User: How does a small helical binder cover a site where greasy side chains lie among charged and polar ones? The target is a metal-sensing transcriptional repressor from Eggerthellaceae, and the design is a 67-residue minibinder.

Target: MTDPTPAAQACCGKQKDTPRSDELQADLTRRINRAIGQLGGVKAMIEDNRYCGDVLTQLAAVESAVHAISGIVLTNHFHTCVVEQIQAGNEEIVDEALALVKKFSR

Starting design: SRKLIRKVAELAQYVSDVIERRRRRAAAAAPDGGPDPDPPDEEEQDAWLEELARILTERVRELRAQQ

Here is the predicted structure of the unmutated complex.
């Protein structure tokens, strides 16, 4: 039985084909937990009606932390899925990779 | 094949251009020296771009060597 060819979803359908290493999972989890804590602090600042400048400064820090997490995830995606699909001759993975880089580099 | 090689090379060039643009902006705006710590996330942003460039350049080289 042959399914249709989902060209736009060659490696990133619903799940990763290659699991992340335990070290990477721990690092990402640690960074995410830190960002959650930072957002909890921002929430408390808003609830306390803190000065907007202080709130915005903390929000900028959270934004930067989340962007760093995105970079780690994207780098791993390139090392695993993108490399694998390029080796398999999948040209469309390159278009998807370009879109991701554009999204997270600007 | 050749279309794939061209696409990967174009992506590698795009990433390299982003890195170079960021370096030029940093050089034009950043103060020299000083022990002031930059935000770690900004440095990690540049590091991941450089790693991507290395990965893509290696893939282009491997693909060209095969054909």
């Amino acid at each position: 039985m042959t399914d249709p060819t989902p060209a736009a979803q060659a490696c990133c359908g619903k799940q990763k084909d290659t699991p992340r290493s335990d070290e990477l999972q721990a690092d990402l989890t640690r960074r995410i937990n830190r960002a959650i804590g930072q957002l909890g602090g921002v929430k408390a600042m808003i609830e306390d009606n803190r000065y907007c400048g202080d709130v915005l400064t903390q929000l900028a820090a959270v934004e930067s932390a989340v962007h760093a997490i995105s970079g780690i995830v994207l780098t791993n995606h390139f090392h695993t899925c993108v490399v694998e699909q390029i080796q398999a001759g999948n040209e469309e993975i390159v278009d998807e990779a370009l879109a991701l880089v554009k999204k997270f580099s600007r | 094949s050749r279309k794939l090689i061209r696409k990967v090379a174009e992506l590698a060039q795009y990433v390299s251009d982003v890195i170079e643009r960021r370096r030029r902006r940093a050089a034009a705006a950043a103060p020299d020296g000083g022990p002031d710590p930059d935000p770690p996330d900004e440095e990690e942003q540049d590091a991941w771009l450089e790693e991507l460039a290395r990965i893509l350049t290696e893939r282009v080289r491997e693909l060209r060597a095969q054909q």

Advisor: It has to bury nonpolar surface without leaving polar groups short of water or partners. Here the binder's first helix lies along the target from Ile86 to Lys102, while its second follows the stretch from Ser64 to Ile86 and also reaches Arg31 and Phe104. All structures and outcomes are computed rather than measured, with each effect drawn from comparing modelled interfaces.

User: Tyr14, on the binder's first helix, rests against the target's Leu98, Val101 and Lys102. Is binding diminished in the Tyr14Met mutant?

Advisor: Yes, predicted binding is greatly diminished, and the mutant has no reliable placement on the target. Methionine is hydrophobic, but its flexible chain probably cannot replace the broad, flat face of a ring. The starting sequence remains the working design.

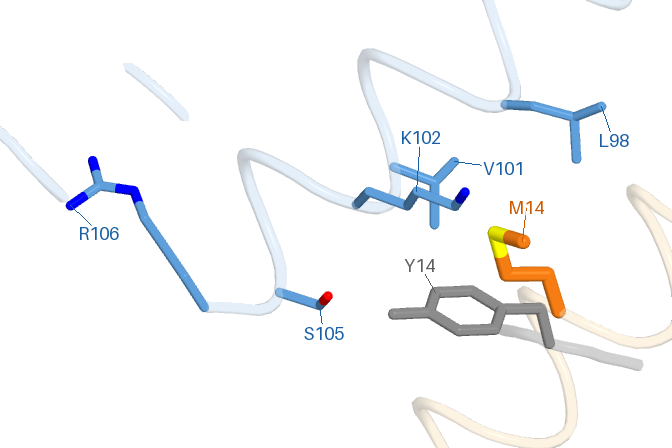
Tyr14Met, with the old side chain in gray, the new one in orange, and target residues including Leu98, Val101 and Lys102 in blue. These views use one predicted model apiece and draw its polar contacts as dashes; the description keeps to bonds found in a majority of the models.

User: On the same helix, Leu11 contacts the target's Val94 and Leu98. Is Leu11Asp harmful or helpful?

Advisor: Very harmful, according to the prediction. No convincing bound arrangement emerges, likely because a carboxylate would have to shed water against nonpolar side chains that offer nothing in return. Leu11 stays.

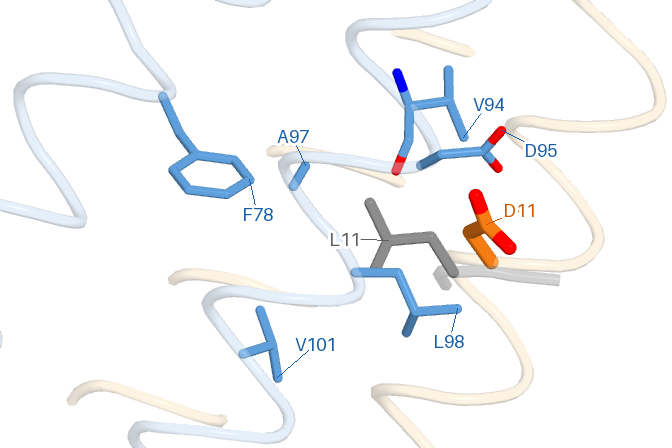
Leu11Asp beside the target's Phe78, Val94, Leu98 and Val101.

User: Tyr14Asn replaces the ring lying across the target's Leu98, Val101 and Lys102 with an amide. Is this mutant worth pursuing for binding?

Advisor: No, it is predicted to bind far worse, and its position on the target is uncertain. Asparagine seems too short and polar to cover that patch, so the working design keeps tyrosine.

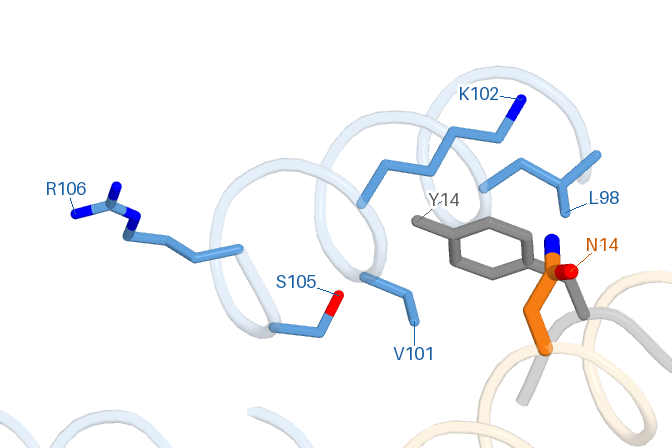
Tyr14Asn with the target's Leu98, Val101 and Lys102.

User: Gln45, on the binder's second helix, leans on the target's His67. Does Gln45Met diminish binding?

Advisor: Yes, modelled binding is diminished. Methionine touches the target's His67 and Phe104, but other contacts shift, and the binder's Trp48 gives up Phe104 while gaining the target's Thr75. The position may prefer a polar tip, or the rearrangement may cost more than the added contact provides. Gln45 is retained.

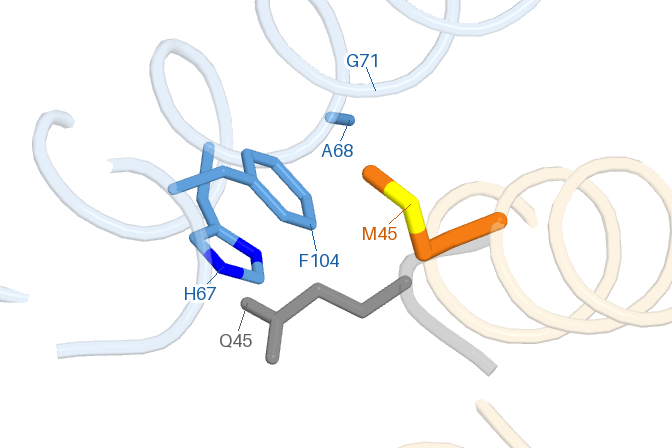
Gln45Met near the target's His67 and Phe104.

User: Ser1, at the binder's amino terminus, only grazes the target's Glu91. Is Ser1Thr harmful or helpful?

Advisor: Harmful, apparently, since predicted binding falls. Threonine makes no lasting contact with the target, and losing so faint a touch does not readily explain the result. Serine stays.

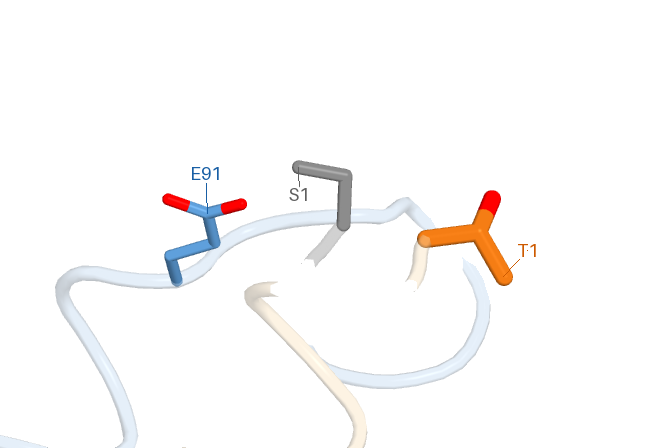
Ser1Thr and the target's Glu91.

User: Lys3, early in the binder's first helix, lies against that same Glu91. Is Lys3Leu worth pursuing?

Advisor: Not for binding, which is expected to be about the same. Leucine also lies against Glu91, suggesting that a positive charge is dispensable here. The mutation is not carried forward.

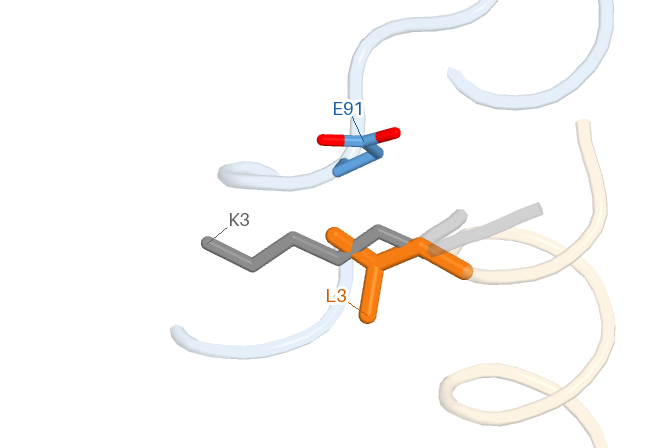
Lys3Leu next to the target's Glu91.

User: Leu49, on the binder's second helix, just brushes the target's Ser105. Is binding diminished in the Leu49Asp mutant?

Advisor: Yes, severely so in the prediction, which yields no trustworthy complex. Leucine's slight contact cannot account for that. It may support the binder's own fold, or aspartate, a poor helix former, may bring charge too near the nonpolar interface. Leu49 is kept.

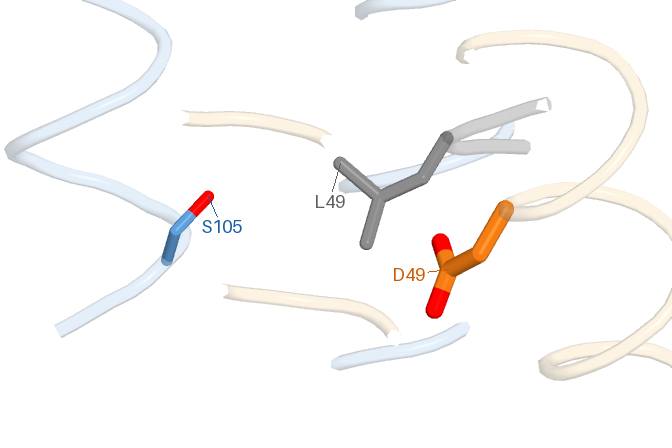
Leu49Asp with the target's Ser105.

User: Farther along that helix, Glu62 has no persistent contact with the target. Is Glu62Ile harmful or helpful?

Advisor: Helpful, apparently: predicted binding improves, and Glu62Ile joins the working design. Isoleucine makes no persistent contact either, so the contacts leave the gain unexplained. An indirect effect on the binder's helix or charge is possible.

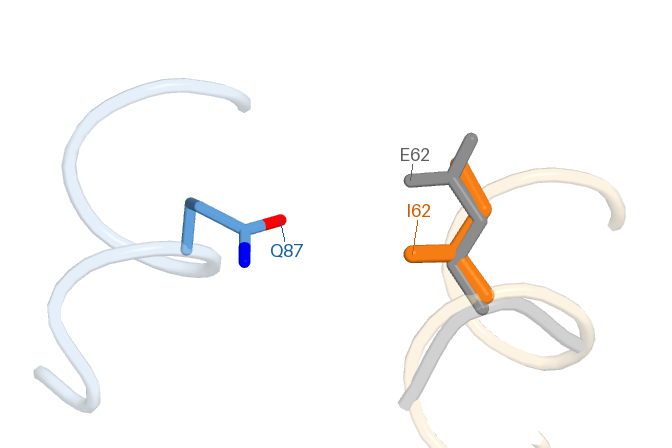
Glu62Ile and the target's Gln87.

User: Glu44, on the binder's second helix, forms a salt bridge with the target's Arg31. Is the charge reversal Glu44Lys worth pursuing?

Advisor: Not for binding; it is predicted to roughly match the new working design. Lysine finds no steady partner, while the binder's Arg22 and Leu63 pick up contacts with the target's Ser105 and Ile86, respectively. The bridge may be worth little, as exposed ion pairs often are, or those contacts may offset its loss. Glu44 stays.

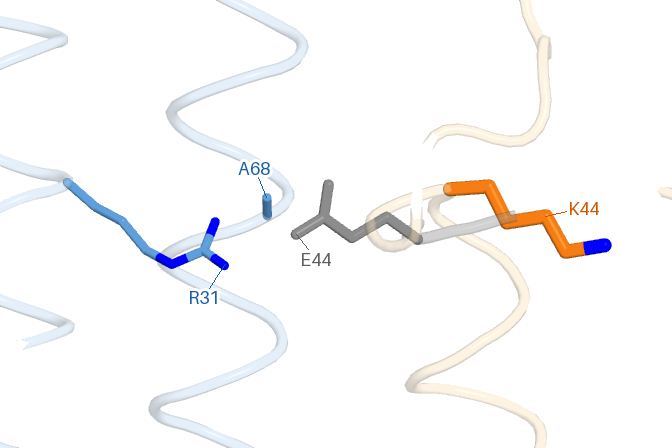
Glu44Lys with the target's Arg31 and Ala68.

User: Tyr14Phe removes the hydroxyl from the binder's ring that covers the target's Leu98, Val101 and Lys102. Is binding diminished?

Advisor: No, computed binding is undiminished. Phenylalanine covers the same residues. Given the losses with methionine and asparagine, the aromatic ring appears to be what matters, with the hydroxyl optional. As there is no gain, the working design keeps Tyr14.

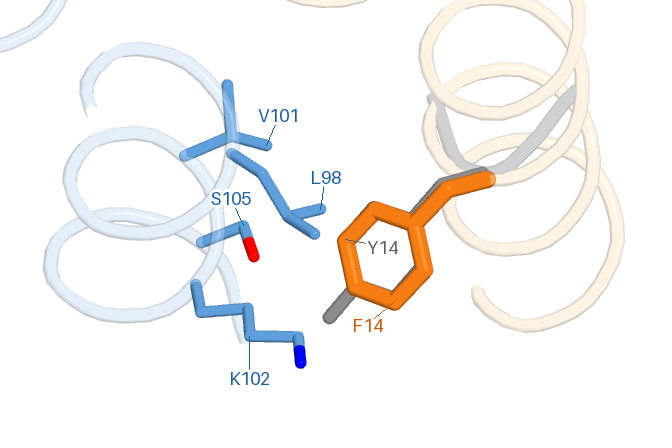
Tyr14Phe beside the target's Leu98, Val101 and Lys102.

User: Leu4, on the binder's first helix, sits against the target's loop residue Gly89 and nearby Glu91. Is Leu4Phe harmful or helpful?

Advisor: Harmful, going by the prediction. The ring keeps those neighbours and also reaches the target's Ile86, Asn90 and Val94, but the binder's Ser1 loses its hydrogen bond to Glu91, and Lys3 loses its packing and salt bridge there. The extra bulk probably displaces the start of the helix, so Leu4 remains.

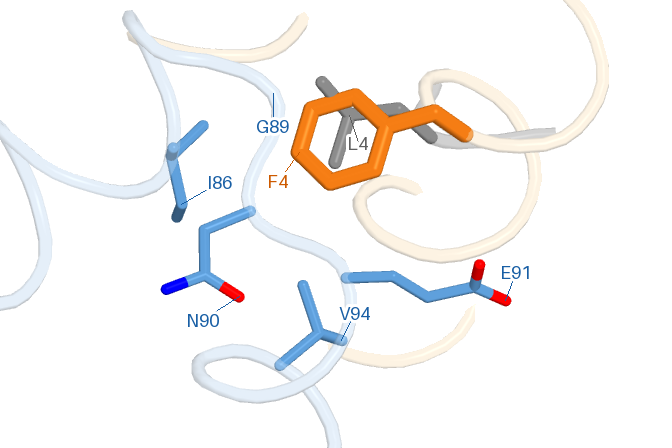
Leu4Phe among the target's Ile86, Gly89, Asn90, Glu91 and Val94.

User: Trp48, on the binder's second helix, spreads over the target's Gly71, Leu74, Phe104 and Ser105. Is the Trp48His mutant worth pursuing for binding?

Advisor: Yes, it is predicted to bind far better. Histidine nestles against the target's Gly71, Ile72 and Phe104, and hydrogen bonds to Thr75 and the backbone of Gly71. Elsewhere, the binder's Leu49 meets Phe104 and its Lys7 bonds to the target's Glu91 backbone, though its Glu51 leaves Thr75.

Glycine leaves a helix backbone accessible, and a compact ring with two nitrogens can probably satisfy the polar groups there better than a bulky indole, perhaps letting both binder helices seat more snugly. Trp48His joins Glu62Ile in the working design.

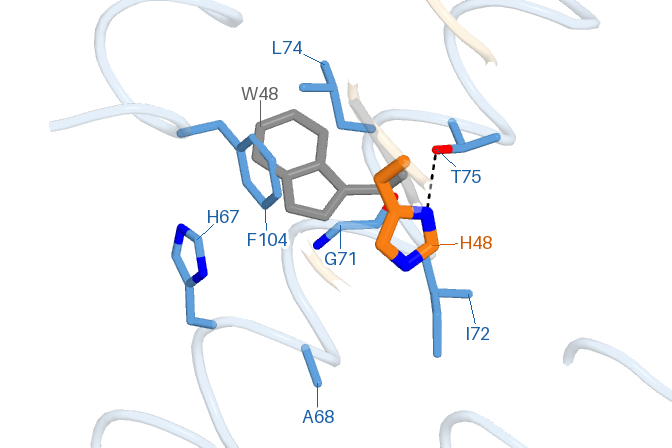
Trp48His with the target's Gly71, Ile72, Thr75 and Phe104.

User: One turn along, the binder's Leu52 contacts the target's Leu74, Thr75 and Phe78. Does Leu52Asp diminish binding?

Advisor: Yes, predicted binding drops sharply, leaving no dependable docked structure. A short, charged side chain presumably cannot fill this largely nonpolar patch and is costly to bury. Leu52 stays.

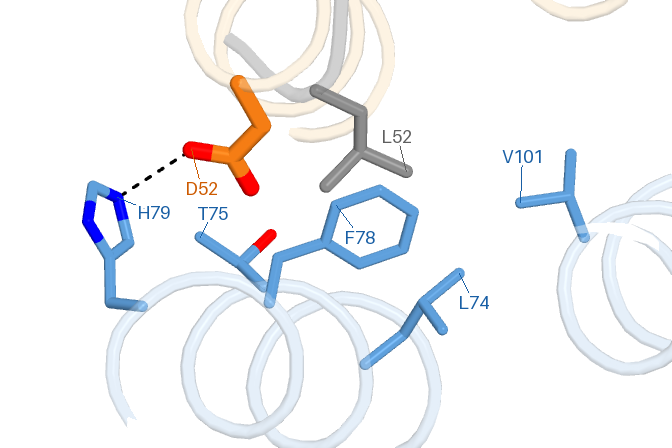
Leu52Asp near the target's Leu74, Thr75 and Phe78.

User: Lys7, on the binder's first helix, touches the target's Val94, pairs with Asp95 and hydrogen bonds to the Glu91 backbone. Is Lys7Arg harmful or helpful?

Advisor: Neither, apparently, as modelled binding is about the same. Arginine reproduces each interaction, so either long, positive side chain seems to serve. The working design keeps lysine.

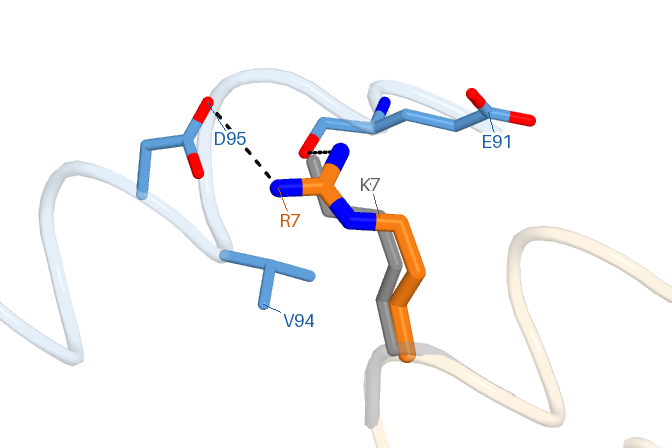
Lys7Arg beside the target's Glu91, Val94 and Asp95.

User: The binder's Gln45 now hydrogen bonds to the target's His67 and rests against both His67 and Phe104. Is Gln45Arg worth pursuing?

Advisor: Not for binding, which is essentially unchanged in the prediction. Arginine preserves the packing and the hydrogen bond. Together with methionine's poorer showing in the earlier design, this suggests a preference for a long side chain with a polar end. Gln45 remains.

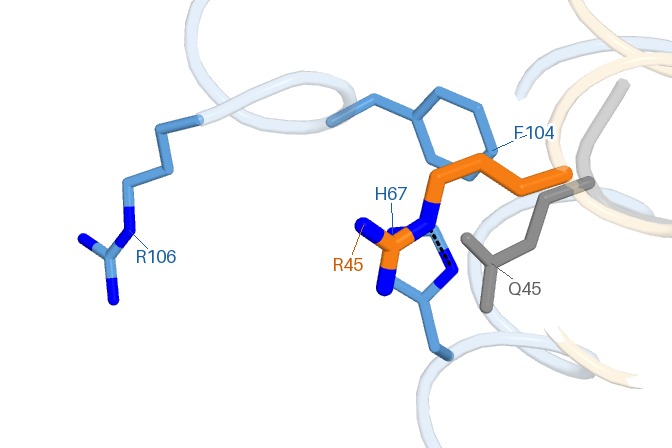
Gln45Arg with the target's His67, Phe104 and Arg106.

User: Leu52Lys puts a positive charge where the binder's leucine meets the target's Leu74, Thr75 and Phe78. Is binding diminished in this mutant?

Advisor: Yes, it is predicted to be much weaker, and the mutant cannot be placed with confidence. Since aspartate fares similarly, the likely problem is burying a charge of either sign. Leucine is retained.

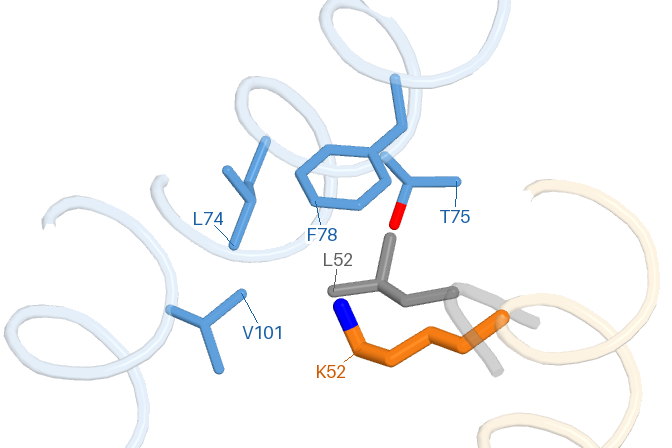
Leu52Lys, laid onto the earlier design's pose, with the target's Leu74, Thr75, Phe78 and Val101.

User: Which design comes out best overall?

Advisor: The one carrying Glu62Ile and Trp48His. It is predicted to bind far better than the starting design, and its interface is modelled with confidence.

Final design: SRKLIRKVAELAQYVSDVIERRRRRAAAAAPDGGPDPDPPDEEEQDAHLEELARILTERVRILRAQQ

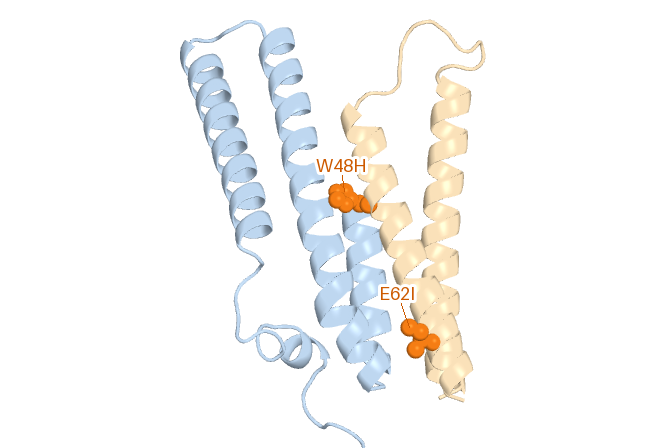
The whole final complex, with the target in pale blue, the binder in pale orange, and the binder's His48 and Ile62 side chains as orange spheres.

User: What does this target want from a binder?

Advisor: The predictions favor a nonpolar core: binder Leu11 against the target's Val94 and Leu98, an aromatic ring at position 14 across Leu98, Val101 and Lys102, and binder Leu52 against the target's Leu74, Thr75 and Phe78. Beside that core, they strongly favor histidine over tryptophan at position 48, where it can hydrogen bond to the target's Thr75 and Gly71 backbone.

Around the edges, they accept lysine or arginine at binder position 7, facing the target's Asp95, and glutamine or arginine at 45, facing His67. The original charges at binder positions 3 and 44 appear dispensable. Isoleucine is favored over glutamate at 62 and serine over threonine at 1, for reasons the contacts do not reveal.

The predictions argue against aspartate at binder positions 11 and 49, either charge at 52, and losing the ring at 14. They also disfavor phenylalanine at 4 and methionine at 45, each of which touches more of the target while disturbing contacts elsewhere.